A lysine stood out at the binding site of our target, CusF, a copper and silver efflux protein from the Telluria group. It sat on a strand, where two glutamates of the starting nanobody met its positive charge. Every structure and binding outcome here was a computer prediction, not a measurement.

The target: MKTSIASAVLISIGLMLGSTASAQRHDEGGSTHGLSRTTGKGTITQIDLPAKKVTLDHEPIGKYKMEAGSHGFPIRSASTAAKVAVGDKVDFTIESRGNTMVITRLHKQK

The starting nanobody: QVQLQESGGGLVQPGGSLRLSCAASGRTFSIDEASWFRQAPGKEREFVATAIFSVGKTFYADSVQGRFTVSRDNAKNTVYLQMNSLKPEDTAVYYCAIEDPSGFYPGDEYWGQGTQVTVSS

This is the structural model for those sequences.
């Protein structure tokens, strides 16, 4: 049944997603699954490569009507954050698929 | 479509060394990002290392920093974990994971079945 499965998968940090985890996705039931892409600016306050997440103190992101603030975002892969560090001011690209927002590019501002 | 096979595990004395291999087969692609995890009995799986070969960076857990090294051989589609100065607390099943370059979501990756490493006298 679905109950015990859902709980265990959440706790596994999403890393119990080996061959059995292909269905572990953030598929929020909007009628539209359109891809969208936008850019933003912010400062990295945390990088968690094992969890594939970064936390940004960012400027407003108009396309998503997201106000300035501190938010955690999943990154596509560890390589997305390979050239940045905590404290860096960055330009970033977010891609949205369904209700999932994933950072696909991070570039340190000069 | 891609299968990973770990090998090289076994029993070793404290202070010894082992080299684990993670061989990829099936539809192949150049391996850029590879990770190692381990799970000891009764514990949650823990991060060991992630290598990003295109930029020459490897990130290690504090517990293995300076003792473990990740490398690859692209001609063999194989990633390695060189484990030196092994300690009893390194005893675990070791898993490799290789990032799917076409993936969108975090965790779009291939996993091996694991290989047992036991460090004991």
């Amino acid at each position: 049944m679905k109950t015990s499965i859902a709980s265990a998968v959440l706790i596994s940090i999403g890393l119990m997603l080996g061959s059995t985890a292909s269905a572990q996705r953030h598929d929020e039931g909007g009628s539209t699954h359109g891809l969208s892409r936008t850019t933003g600016k912010g400062t990295i306050t945390q990088i968690d490569l094992p969890a594939k997440k970064v936390t940004l103190d960012h400027e407003p992101i108009g396309k998503y009507k997201m106000e300035a603030g501190s938010h955690g975002f999943p990154i596509r892969s560890a390589s997305t954050a390979a050239k940045v560090a905590v404290g860096d001011k960055v330009d970033f690209t977010i891609e949205s698929r369904g209700n999932t927002m994933v950072i696909t590019r991070l570039h340190k501002q000069k | 479509q891609v299968q990973l096979q770990e090998s090289g595990g076994g029993l070793v004395q404290p202070g010894g060394s082992l080299r684990l291999s993670c061989a990829a087969s099936g539809r192949t692609f150049s391996i850029d990002e590879a990770s190692w995890f381990r799970q000891a009995p009764g514990k949650e799986r823990e991060f060991v290392a992630t290598a990003i070969f295109s930029v020459g960076k490897t990130f290690y857990a504090d517990s293995v920093q300076g003792r473990f090294t990740v490398s690859r051989d692209n001609a063999k589609n194989t990633v390695y974990l060189q484990m030196n100065s092994l300690k009893p607390e390194d005893t675990a099943v070791y898993y490799c994971a290789i990032e799917d370059p076409s993936g969108f979501y975090p965790g779009d990756e291939y996993w091996g079945q694991g290989t047992q490493v036991t460090v004991s006298s």

Numbering ran sequentially along each chain, with no antibody scheme. That lysine was the target's K52. Nearby lay helical L49 and P50, a loop and helix running from R76 to K83, and a strand surface bearing E95, R97, T100 and V102. Substitutions were always in the binder, and each variant was compared with the best so far, the working design.

We begin with E33Q+I52V+F59L+E109A. In CDR1, E33 had hydrogen-bonded to the backbone of target A78 and S79. In CDR2, I52 had rested on A78, S79 and A82, and F59 on L49, while CDR3's E109 had paired with target K52. The set was predicted to be harmful. No reliable pose emerged, so no single substitution could be blamed.

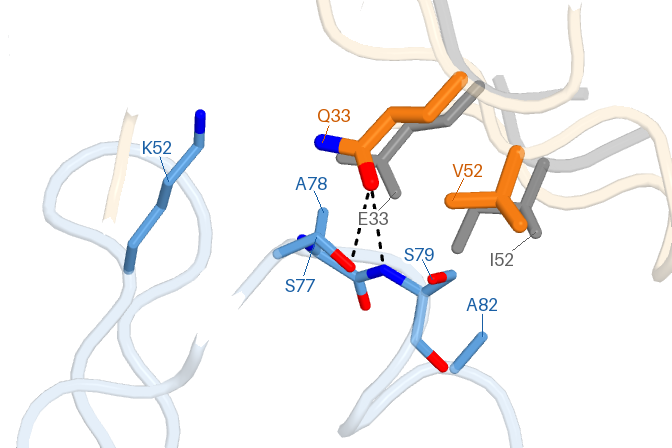
E33Q and I52V near target K52, S77, A78, S79 and A82, with old side chains gray, new ones orange and target residues blue. Dashes in these pictures mark polar contacts in a single prediction; the description keeps to bonds found in a majority of the models.

F59Y+E109V added a hydroxyl to the ring against target L49 and removed a salt bridge to target K52. This pair was also predicted to be harmful. Its placement was uncertain, leaving the cause open.

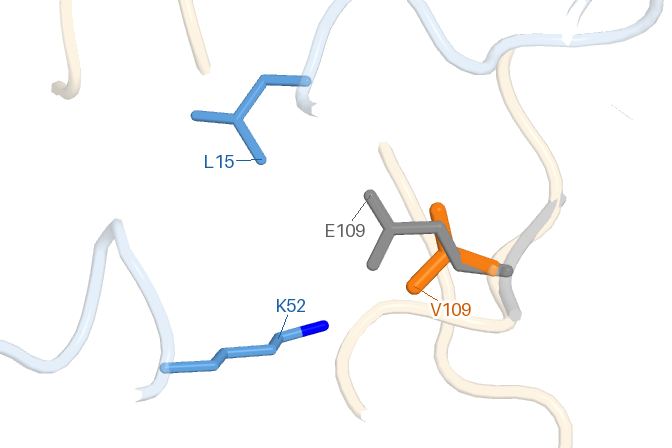
E109V near target L15 and K52, overlaid on the earlier pose.

D32N+V55A+G107S+E109L replaced that same glutamate and three residues that only grazed the target: D32 at S79, V55 at A82 and K83, and G107 at K52. The prediction was harmful, with no dependable pose. All three variants so far had lost E109, but never alone.

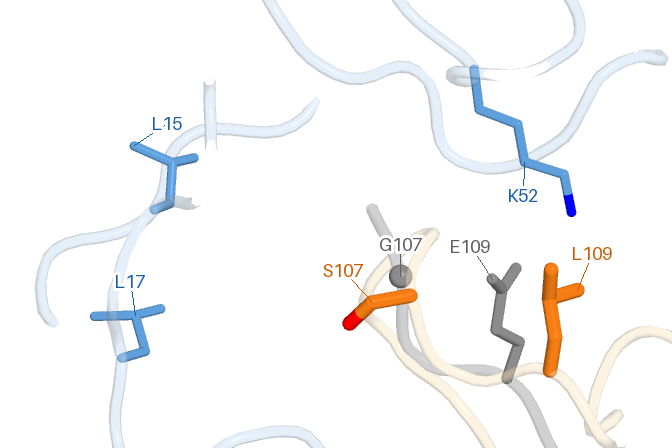
E109L and G107S near target L15, L17 and K52.

F59I+G103E+F104I+P106T altered the contact with target L49 and three CDR3 positions. G103 had brushed target R76, F104 had lain across E95, R97 and V102, and P106 had met K52 and P74. It was predicted to be harmful and could not be placed reliably. Losing two aromatic rings and reshaping the loop may have cost too much fit.

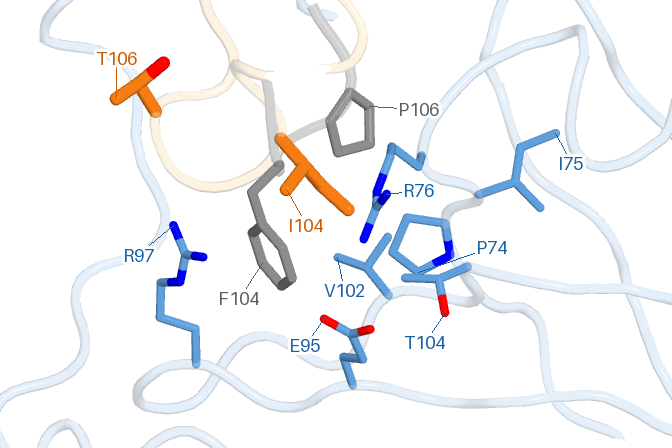
F104I and P106T near target P74, R76, E95, R97 and V102, overlaid on the earlier pose.

I52V+V55A+F59Y+E99P revisited the CDR2 residues facing target L49 and the A78 to K83 stretch. It also replaced E99, which had touched target S77 and formed the other salt bridge to K52. The combination was predicted to be very helpful and became the working design.

The pose shifted. V52 and Y59 kept their predecessors' partners, A55 skimmed A82, and binder K57 now rested against A82. P99 retained S77 without the salt bridge. Proline may have steadied CDR3, though the credit belonged to the whole set. Notice that the other three substitutions had each appeared in a losing combination.

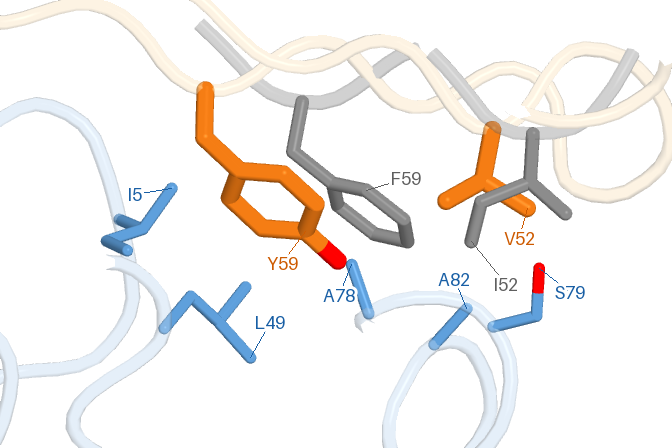
I52V and F59Y near target L49, A78, S79 and A82.

On that new background came E33P+V52G+F104I+P106F. E33 had hydrogen-bonded to target S77, A78 and S79, V52 had covered A78, S79 and A82, F104 had lain on the strand surface, and P106's backbone had bonded to target K52. The variant was predicted to be very harmful. No convincing complex formed, plausibly because both CDR3 and the contacts around S79 were disturbed.

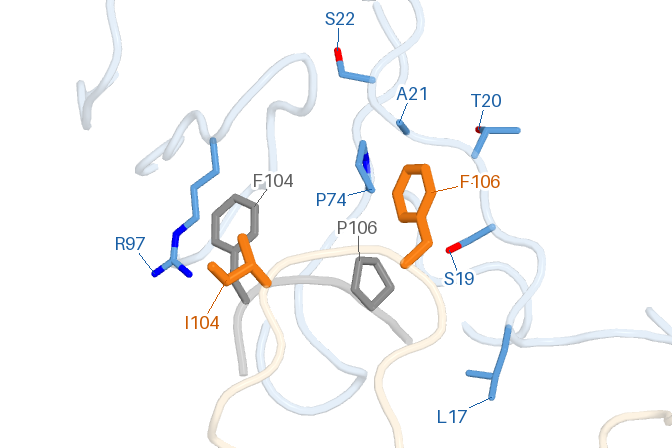
P106F and F104I near target P74 and R97, overlaid on the earlier pose.

G103N+F104D changed a glycine whose backbone bonded to target R76, along with the ring over E95, R97 and V102. It too was predicted to be very harmful, without a trustworthy pose. Aspartate offered little nonpolar surface and might have repelled E95, while asparagine might have strained a turn suited to glycine.

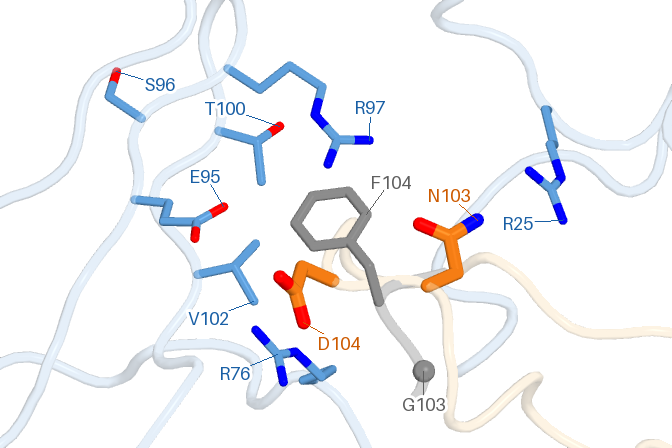
F104D and G103N near target R76, E95, R97 and V102.

E33L+V52S+P99N+G103Q replaced four residues lining the target from R76 to A82. The prediction was again very harmful, and the binding geometry went unresolved. Leucine could not supply E33's side-chain hydrogen bonds, and serine was less hydrophobic than valine, but these were only possible causes.

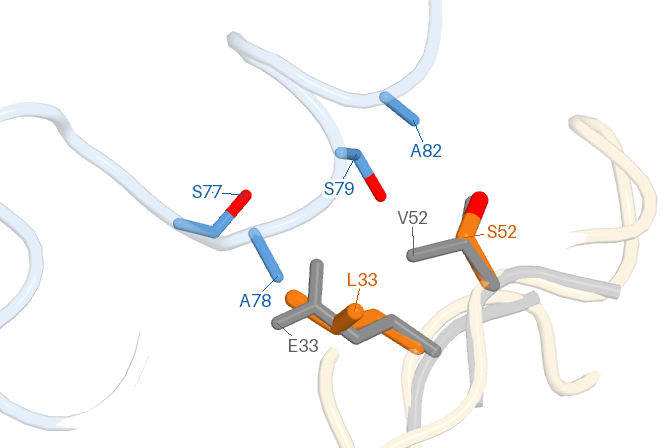
E33L and V52S near target S77, A78, S79 and A82, overlaid on the earlier pose.

G107S, now alone, changed a CDR3 residue with no persistent target contact. It was predicted to be helpful and joined the working design. The pose moved, yet serine found no lasting partner either. Contacts did not explain the gain, which may have come from a less flexible loop.

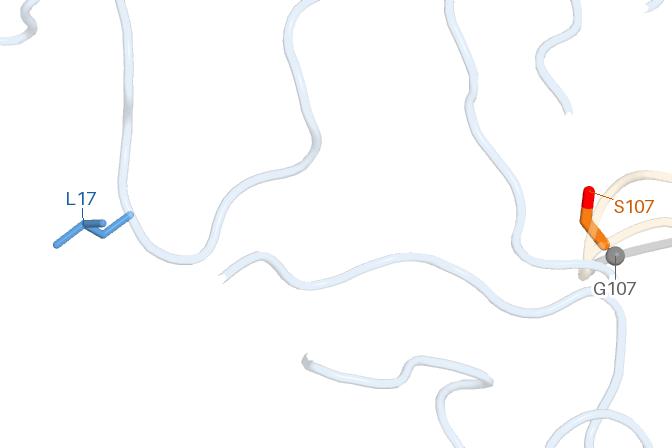
G107S near target L17.

K57R+P106N exchanged the lysine against target A82 and the proline that touched K52 and P74. Together they were predicted to be very harmful. In a shifted pose, R57 gained a hydrogen bond to A82's backbone, and binder Y105 reached P74 and V102. But N106 only grazed K52, and its backbone bond was gone, a loss that may have outweighed those gains.

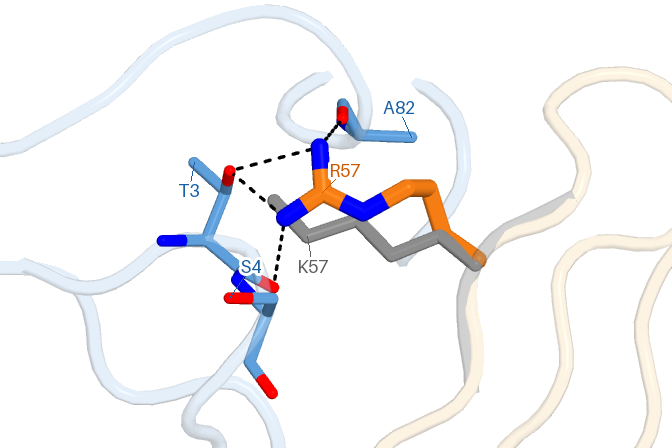
K57R near target T3, S4 and A82, with the old binder overlaid on the new pose.

Y59F+F104P+Y105F+P106V removed a hydroxyl by target L49 and P50, and rewrote three consecutive residues that had met the strand surface and K52, with Y105 on T100. This was predicted to be very harmful. No credible pose remained, perhaps because moving the proline two places bent CDR3 differently.

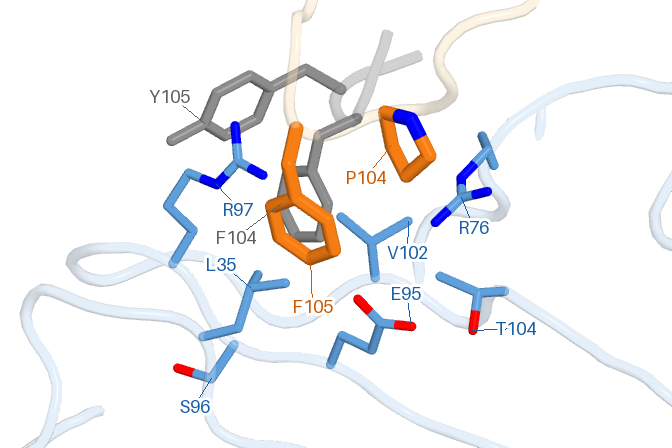
Y105F and F104P near target R76, E95, R97 and V102, overlaid on the earlier pose.

Y59F+P99F+F104L+P106M took off that hydroxyl again and replaced the residues on target S77, the strand surface and K52. The predicted effect was very harmful. As the binder shifted, F59 kept only L49, and F99 touched R76 and S77. L104 merely brushed R76, M106 had no stable contact, and Y105 left T100. Without its two prolines and F104's ring, CDR3 seemed to lose its seat on the strands.

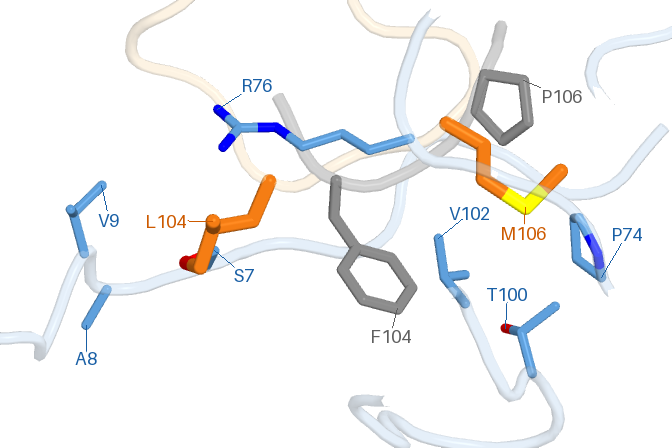
F104L and P106M near target P74, R76, T100 and V102, with the old binder overlaid on the new pose.

K57L+E109V replaced two charged residues, the lysine on target A82 and the glutamate still paired with target K52. The pair was predicted to be helpful and was carried forward. The pose adjusted, with L57 spanning L49 and A82 while V109 only skimmed K52. Leucine plausibly suited those two nonpolar partners, although neither substitution was isolated. The salt bridge was evidently dispensable in this setting.

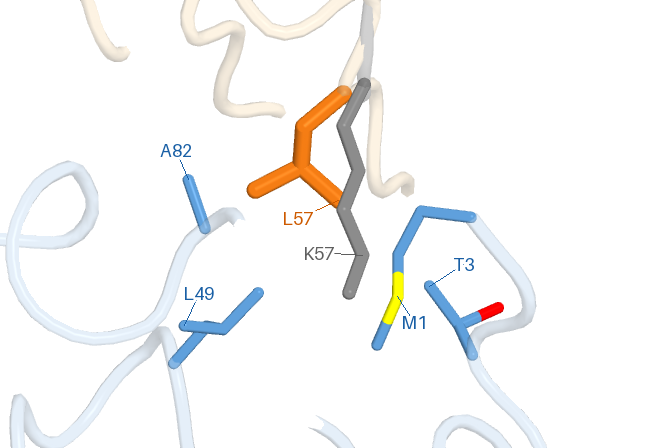
K57L near target L49 and A82, with the old binder overlaid on the new pose.

F104Y added just a hydroxyl to the ring on target E95, R97 and V102. It was predicted to be harmful. Tyrosine kept E95 and R97 but lost V102 as the pose moved, though binder Y105 picked up R97. The hydroxyl may have pushed the ring off its nonpolar support.

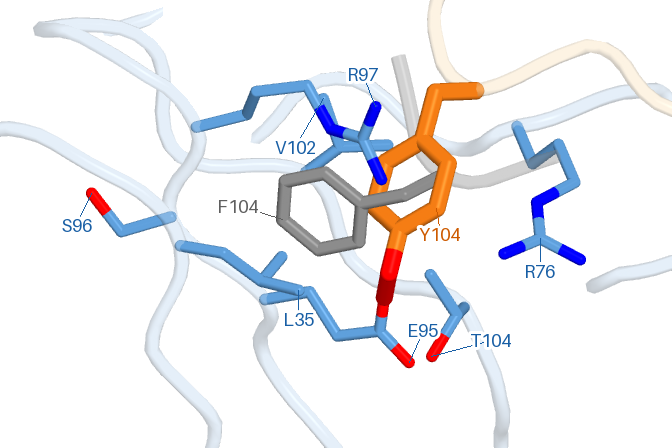
F104Y near target E95, R97 and V102.

F104R put a positive charge in place of that same phenylalanine, beside target E95. This one was predicted to be very harmful. Arginine did form a salt bridge with E95, and binder Y105 and P106 shifted onto V102, but the ring's packing was gone. A charge pair apparently could not replace a flat hydrophobic face.

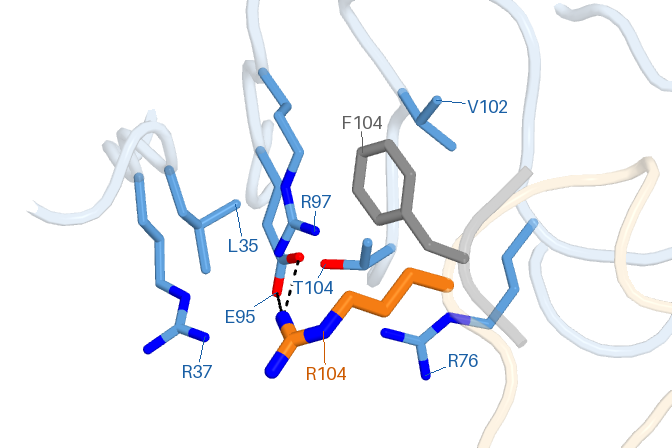
F104R near target E95, R97 and V102.

Y105F removed the hydroxyl from the ring resting on target T100. It was predicted to be harmless, with no clear gain, and was not kept. Phenylalanine still met T100 despite some movement, suggesting that the ring made this contact without needing the hydroxyl.

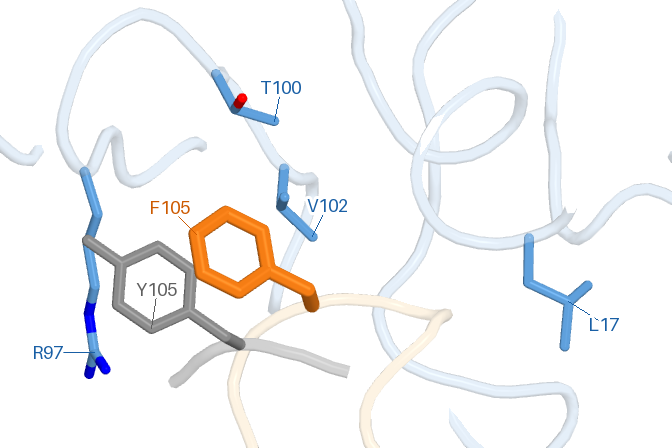
Y105F near target R97, T100 and V102.

Y59F+P106N changed the tyrosine over target L49 and P50 and the proline bonded to K52. The pair was predicted to be very harmful and gave no reliable pose. P106N had now featured in two large losses with different partners, making it the likelier suspect.

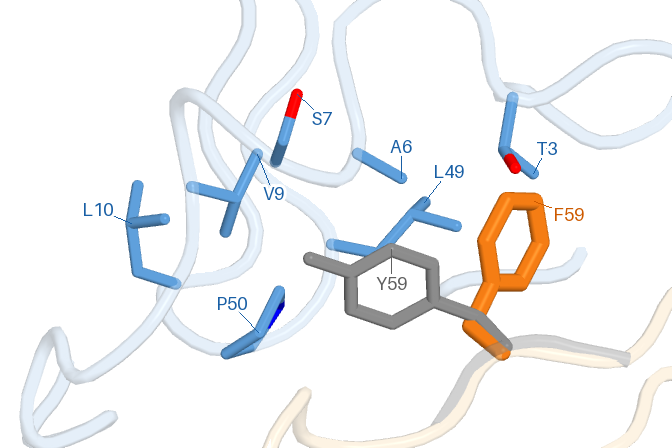
Y59F near target L49 and P50, overlaid on the earlier pose.

T58F enlarged a CDR2 residue that had no regular contact with the target. The prediction was harmless, and the working design stayed unchanged. The pose shifted, but the ring found no consistent partner, presumably because it pointed away from the interface.

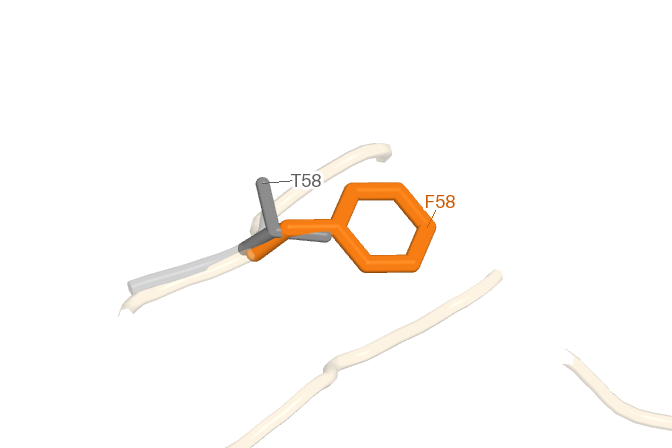
T58F, with no target residue close enough to draw.

P106F, by itself, swapped the proline against target K52 for a bulky aromatic. It was predicted to be very harmful, and the binder could no longer be placed with confidence. Since phenylalanine has a backbone carbonyl too, proline's compact shape and hold on the loop were probably what mattered.

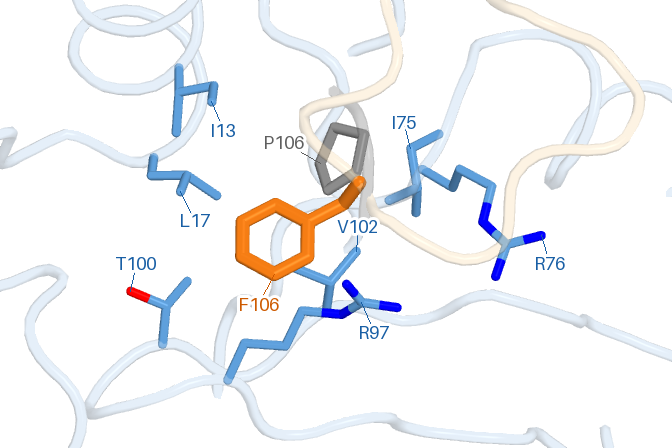
P106F near target I75, R76, R97, T100 and V102, overlaid on the earlier pose.

The best design overall therefore carried I52V+V55A+K57L+F59Y+E99P+G107S+E109V. Its modelled interface was confident, and it was predicted to bind far better than the start.

Its sequence: QVQLQESGGGLVQPGGSLRLSCAASGRTFSIDEASWFRQAPGKEREFVATAVFSAGLTYYADSVQGRFTVSRDNAKNTVYLQMNSLKPEDTAVYYCAIPDPSGFYPSDVYWGQGTQVTVSS

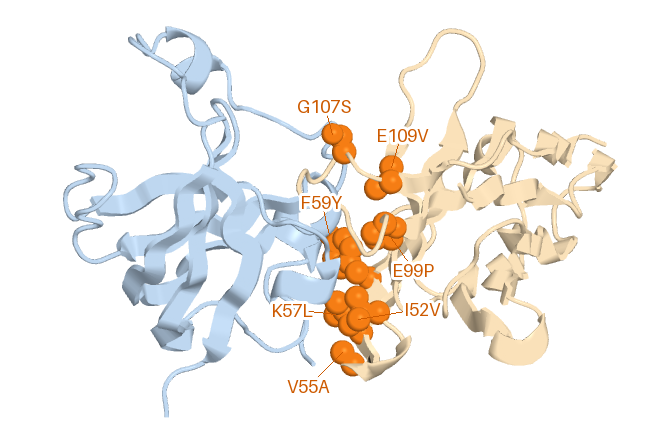
The final complex, with the target pale blue, the binder pale orange and side chains that differ from the start as orange spheres.

So what did this target want? The predictions favored a precisely shaped CDR3, with F104 across target E95, R97 and V102, P106 against target K52, and either tyrosine or phenylalanine at binder position 105 on T100. Binder P99 touched S77, the backbones of P101 and G103 bonded to R76, and S107 helped without a steady contact.

Elsewhere they favored compact nonpolar side chains, binder V52, A55 and L57, along target A78 to K83, with L57 also reaching L49. Binder Y59 and framework F47 supplied rings at the L49 and P50 patch, and E33 supplied hydrogen bonds around S77 to S79. Support for most of these came from combinations and modelled contacts.

The clearest things to avoid were a hydroxyl or positive charge at binder position 104 and a bulky replacement for P106. Every variant that altered either position fared worse. As for the target lysine we began with, the favored design gave up both salt bridges to it and met it with a proline and a backbone hydrogen bond.